Side-chain replacements in a nanobody against a Nitrosococcus CheW-like protein

The target is a CheW-like domain-containing protein from Nitrosococcus, possibly just one domain of it.

Target sequence: MSPDSIAMTSLRRLIGYQVQHQGIPCQIVEVLEEGPVLVLQEIACNRVIQPDQFGKARRWVPQILEIRVRGSSGQLTPGFLDLGVVQFLLP

Starting nanobody, numbered sequentially along the chain: QVQLVESGGGLVQAGGSLRLSCAASESISSIVVMGWFRQAPGPEREFVATIYWSNGRTYYRNSVKGRFTISRDNAKNTVYLQMNNMKPEDTAVYYCAALILWDSGTGDDYFYWGQGTQVTVSS

Modelled complex:
């Protein structure tokens, strides 16, 4: 019988890992079972600063990104592979 | 079926170098990522280095960056780990590991481990 494939419990171990997505530092903050999908939050400076209602105060607003682990054919997606976290899924 | 065959382990003095090799068997369809893990007594296996086959990107455990280099030979389905400036803390059994796509139509991916090779760094 074939060895194990990627399991939800393994993917949930990635929560908290810092990754690069298209050169932007992010943290994996959640794993959605449907898909599965990794939810990433940007964590570095150089983010868009949103003005307040008076245009003076600036707040960093983290971007939330969703990265599908598998595509429609069940293949691992390039977006997931580019995160470079497969090594952390091995038992 | 698929076998990962490691070689190159042994005894080395601190500051010295070793090169590990790991070849995947000829019956492999498609490699997704290959790399190296190590296990010293006590804790679980720890990640050392990986190389992704599609784009050639490499990733390293922080404690080995600048000292270890992972590389590949696509034609031979082989990965190498060049270990320089070795330290006693590098002493461990080193395992080759791979994620291999067996059936591209279904997206089934399989994790494989080698048998391990002992690396010992003496002071």

All structures and binding outcomes here are computed predictions, not laboratory measurements.

The first candidate carries T106I in the nanobody's CDR3, where the threonine only grazes target S73. Predicted binding is unchanged. The isoleucine rests against target G74, and nanobody F111 gains a backbone hydrogen bond with target D4. A glycine in a loop offers little surface to bury, which may be why a more hydrophobic neighbor earns nothing. The starting sequence remains the working design.

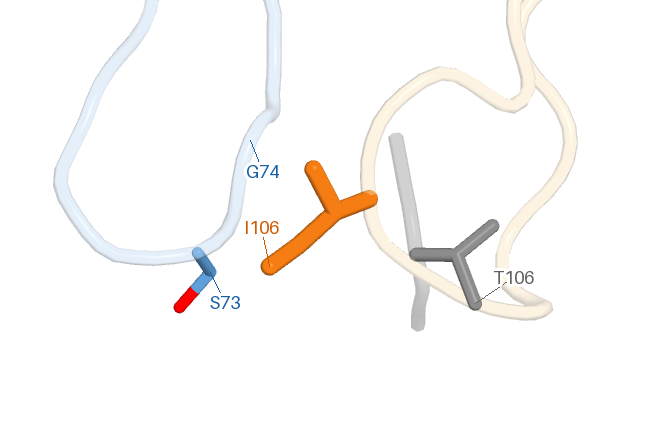
T106I is shown near target S73 and G74, with the old side chain in gray, the new one in orange and target residues in blue. Each close-up shows one of several predicted models, with close polar atoms joined by dashes; the text follows the consensus of the predictions, so the two can differ.

G107Q replaces the adjacent glycine, whose backbone hydrogen-bonds to target R70. This candidate ranks level with the working design and is not kept. The glutamine only brushes R70, while the bond between nanobody F111 and target D4 appears again. Either the R70 hydrogen bond contributes little or the new bond offsets its loss.

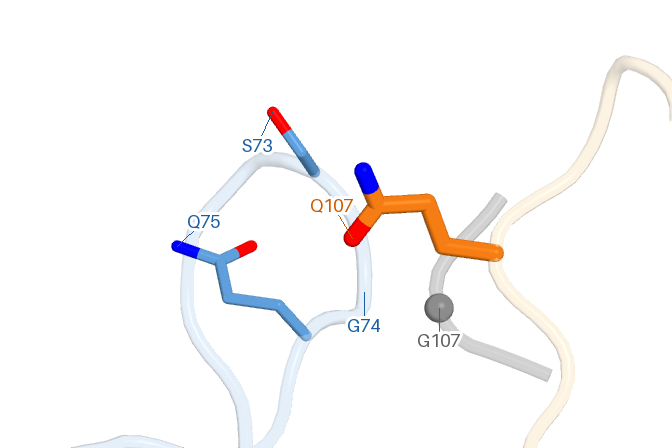
G107Q is shown with target S73, G74 and Q75.

In CDR2, T50 lies against target Q87 and hydrogen-bonds to it. The replacement T50Y is predicted to weaken binding sharply and is dropped. No reliable bound structure emerges, so there are no new contacts to inspect. The likely problem is that an aromatic ring cannot fit where the short threonine sat.

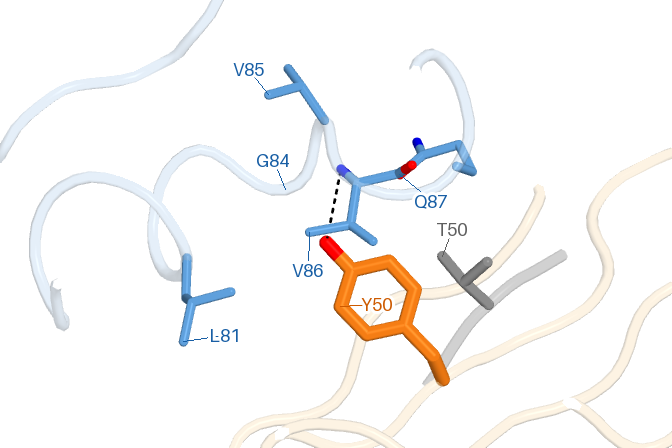
T50Y is shown with target L81, G84, V85, V86 and Q87.

A97V enlarges an alanine at the base of CDR3 that makes only glancing contact with target L90. Computed binding holds steady. The valine now nestles against L90, nanobody L99 reaches target I6, and the F111 backbone bond to target D4 recurs. Nanobody F37, F111 and W113 already contact L90, so further coverage may add little. The alanine stays.

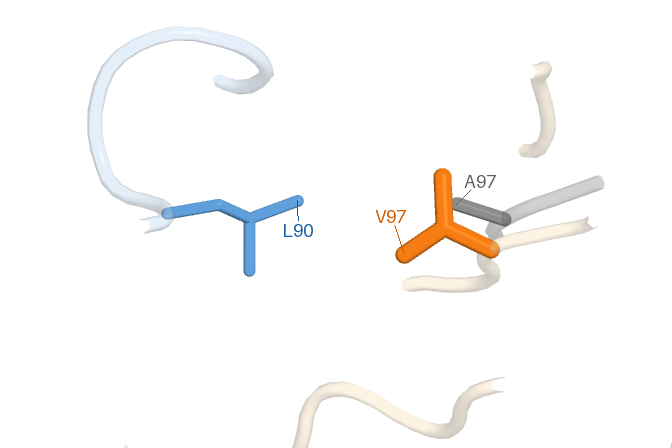
A97V is shown beside target L90.

Y59 in CDR2 leans on target G84, and the next candidate changes it with Y59S. It ranks much lower, with no dependable placement on the target, and is discarded. Because glycine has no side chain, a broad ring can lie close to its backbone. Serine is probably too small to supply that surface.

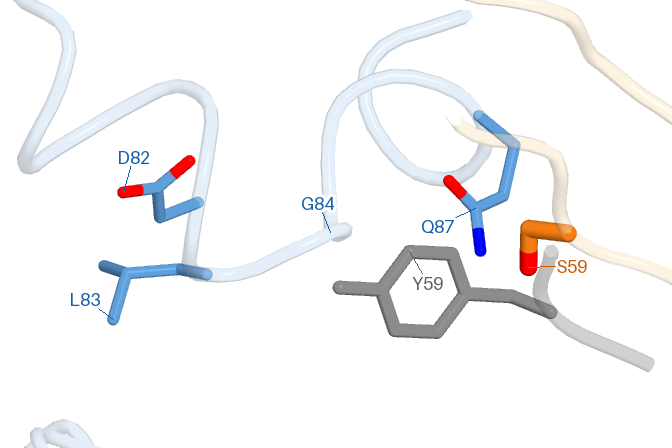
Y59S is shown with target D82, L83, G84 and Q87.

N55R puts a positive charge in CDR2, where the asparagine hydrogen-bonds to target D82. Predicted binding is essentially the same. The new arginine forms a salt bridge with D82, as does nanobody R57. Exposed charges must give up favorable contact with water in order to pair, so trading a hydrogen bond for salt bridges may bring no net benefit. N55 is retained.

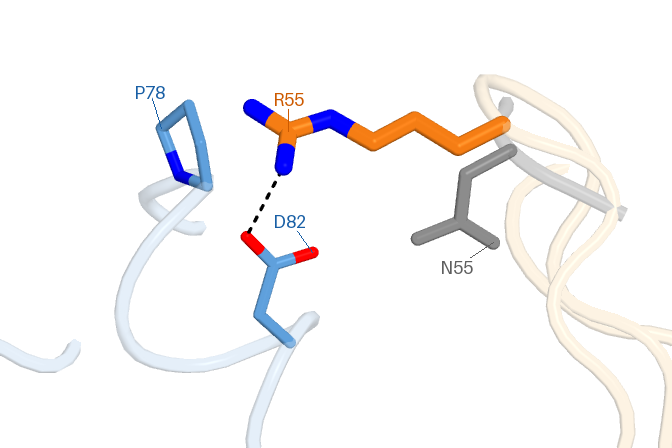
N55R is shown with target P78 and D82.

T50V returns to the threonine that touches and hydrogen-bonds to target Q87. This replacement is predicted to strengthen binding, and it enters the working design. Valine keeps the contact with Q87 but cannot make the hydrogen bond, and nanobody F111 gains its backbone bond to target D4. That bond also appeared in candidates that made no difference, so it is an unlikely explanation. More plausibly, the site suits a nonpolar group of threonine's size and branched shape, with no room for tyrosine.

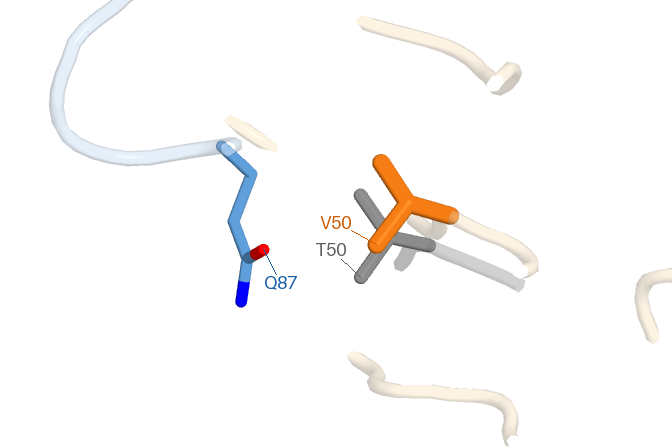
T50V is shown next to target Q87.

Y112R alters a CDR3 tyrosine that just skims target P3. The ranking hardly moves, and the replacement is left out. The arginine pairs with target D4 in a salt bridge. Elsewhere, nanobody F47 picks up target F88, and F111 exchanges its contact with target V86 for one with P91. A charge pair so near the target's N-terminus, which is probably mobile, may be worth little.

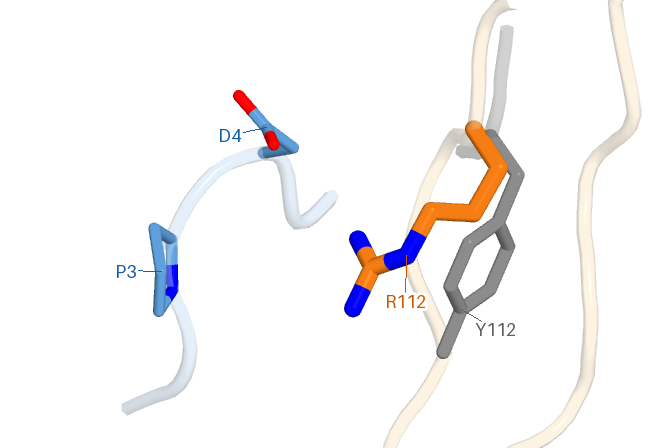
Y112R is shown with target P3 and D4.

D109 in CDR3 forms a salt bridge with target R70 and rests against target L76. With D109A, computed binding goes down, so the working design keeps the aspartate. The alanine loses both contacts and only lightly touches target D4, S5 and I6. The charge pair probably helps hold CDR3 against the target, although this replacement cannot separate its role from that of the L76 contact.

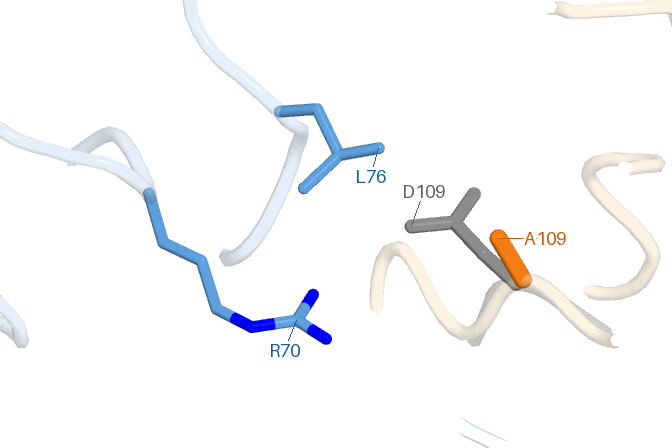
D109A is shown with target R70 and L76.

The next candidate has S54R, at a CDR2 serine with no persistent contact with the target. It ranks higher and becomes the working design. The arginine lies along target P78 and L81 and forms a salt bridge with D82. Nanobody F47 gains target F88, while F111 loses target L89 and the backbone bond to D4. Arginine seems to suit this helical patch because its hydrocarbon stem covers nonpolar residues while its charged tip meets the acid. Unlike N55R, it creates an interaction at a previously idle position.

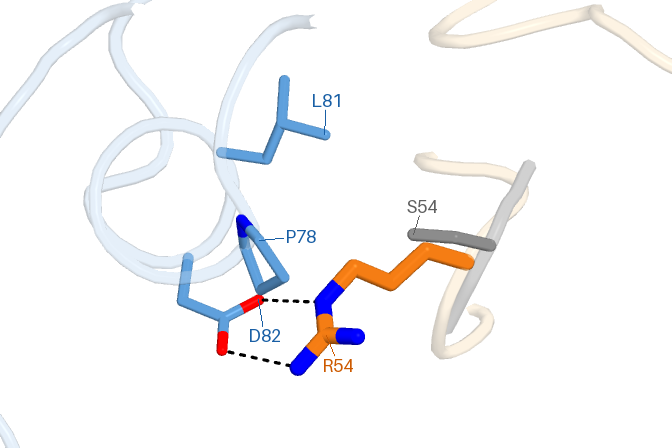
S54R is shown with target P78, L81 and D82.

V32I lengthens a CDR1 valine that sits against target L81. Predicted binding is improved, and the isoleucine is carried forward. It still contacts L81, while in CDR3, L99 now meets target V86 and F111 meets target L89 and P91. The extra carbon may fill the space beside L81 more snugly and help the neighboring loop settle onto the target's hydrophobic surface.

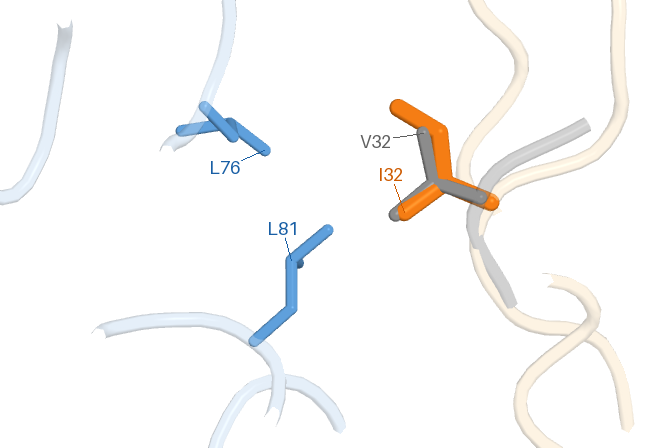
V32I is shown with target L76 and L81.

W102R exchanges a CDR3 tryptophan that has no lasting contact with the target. The candidate is predicted to bind about as well as the working design and is set aside. The arginine finds no partner either, and nanobody F111 loses target S5 and P91 without evident cost. A side chain that does not engage the target can apparently change character with little effect.

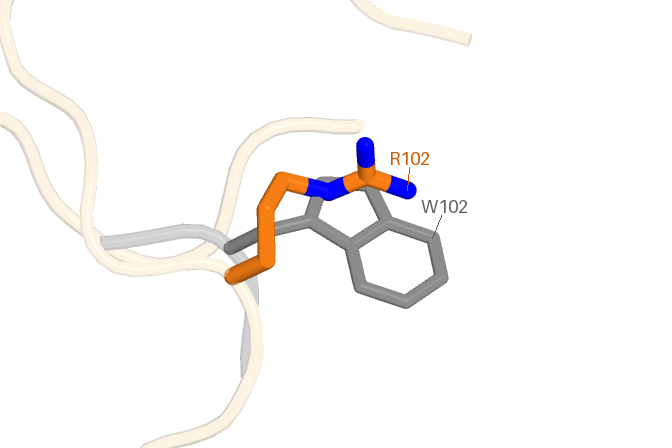
W102R is shown, with no target residue near enough to draw.

Y52 in CDR2 lies against target L81, G84 and V86, and hydrogen-bonds to Q87 and to the backbone of V85 and V86. Y52G removes its side chain entirely. Predicted binding is greatly reduced, so the tyrosine stays. The candidate has no trustworthy bound arrangement. Tyrosine combines a nonpolar ring with a hydrogen-bonding hydroxyl, and losing both probably removes a central anchor. Glycine may also loosen the loop.

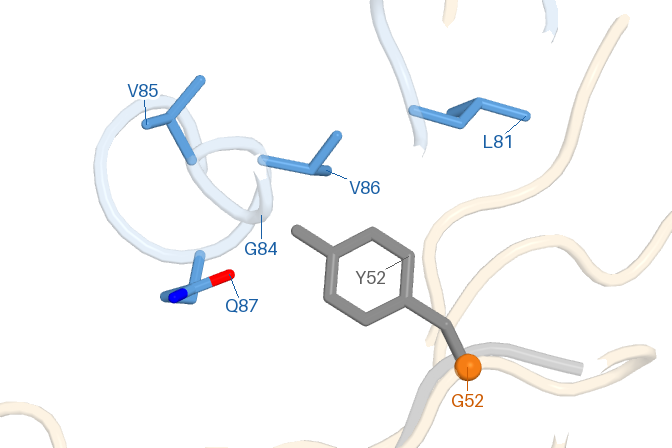
Y52G, laid onto the working design's pose, is shown with target L81, G84, V85, V86 and Q87.

V50L changes the CDR2 valine that now sits against target Q87. The candidate is predicted to bind far worse and is not adopted. Leucine still touches Q87, but nanobody R54 loses target L81, while L101 gains target Q75. These shifts suggest that the longer, differently branched side chain disturbs how the nanobody sits. Taken with threonine, valine and tyrosine at this position, the result points to a tight size limit that hydrophobicity cannot overcome.

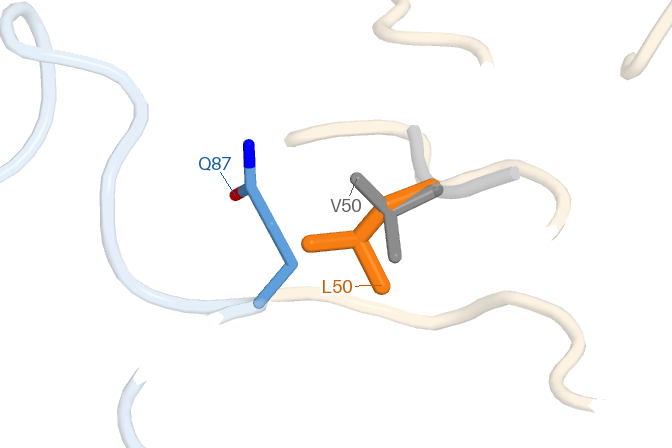
V50L is shown next to target Q87.

W102S puts a small polar residue in place of the CDR3 tryptophan that stays clear of the target. Computed binding shows no real change, and the working design is left as it is. Serine makes no stable contact either. With tryptophan, arginine and serine all ranking alike, this position appears tolerant of both size and charge.

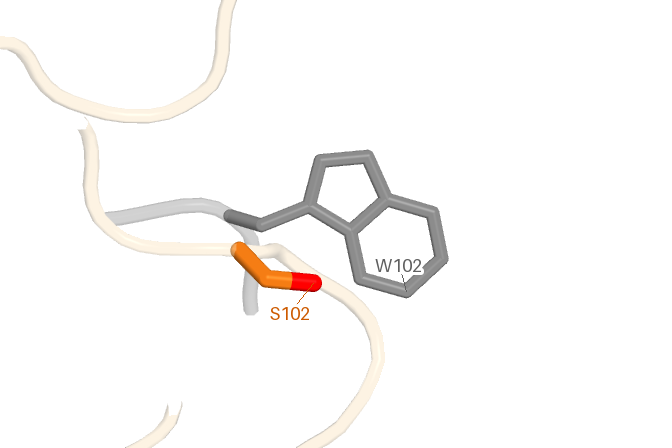
W102S is shown, with no target residue close enough to appear.

A98F introduces a ring near the base of CDR3, at an alanine that makes no regular contact with the target. Computed binding goes down steeply, and the alanine is kept. The phenylalanine does not engage the target, but the contacts around it rearrange. Nanobody F111 loses target S5, I6 and L89, while D109 forms a backbone hydrogen bond with target I6, Y110 meets target S5, and W113 hydrogen-bonds to target D4. The ring probably crowds the loop from within and displaces F111, showing how a residue can matter without touching the target.

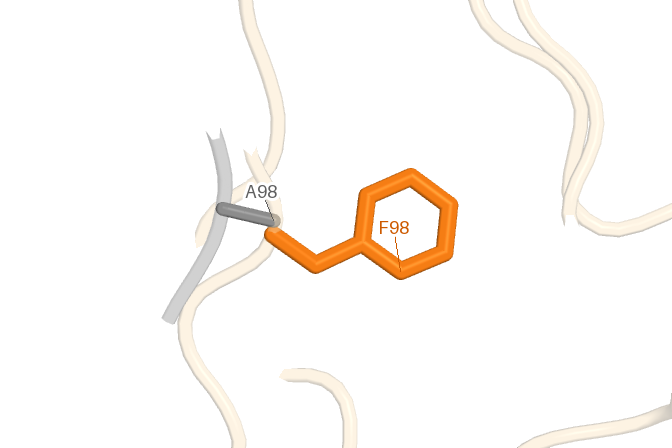
A98F is shown, with no target residue within drawing range.

The best design overall combines T50V, S54R and V32I. It ranks far higher than the starting nanobody, and its interface is predicted with confidence.

Final sequence: QVQLVESGGGLVQAGGSLRLSCAASESISSIIVMGWFRQAPGPEREFVAVIYWRNGRTYYRNSVKGRFTISRDNAKNTVYLQMNNMKPEDTAVYYCAALILWDSGTGDDYFYWGQGTQVTVSS

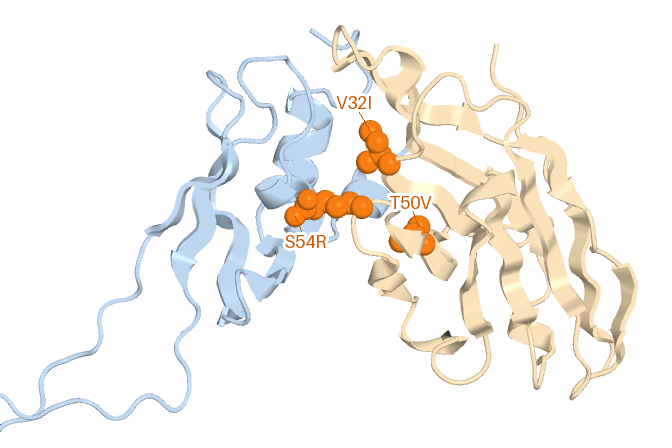
The final complex is shown with the target in pale blue, the nanobody in pale orange and the side chains that differ from the start as orange spheres.

The predictions favor a binder that fits closely over the target's C-terminal stretch from P78 to P91. In CDR2, they favor tyrosine at nanobody position 52 for packing and hydrogen bonding around target L81 to Q87, the ring of Y59 over target G84, and a compact valine at position 50 against target Q87. Target L81 is best served by isoleucine at position 32, together with arginine at position 54, which also covers target P78 and pairs with D82. In CDR3, aspartate at position 109 is favored opposite target R70. Nanobody V33, F37, F47, L99, F111 and W113 complete the largely hydrophobic cover of target I6, V86, Q87 and L89 to P91, though none of them was varied.

The predictions argue against leucine or tyrosine at nanobody position 50, a bulky ring at position 98, and cutting back Y52, Y59 or D109. They show no reward for the added charges at positions 55 and 112, or for the replacements tried at 97, 102, 106 and 107. What they favor most clearly is keeping the anchors, respecting tight spaces, and adding side chains whose shape and charge match the neighboring target surface.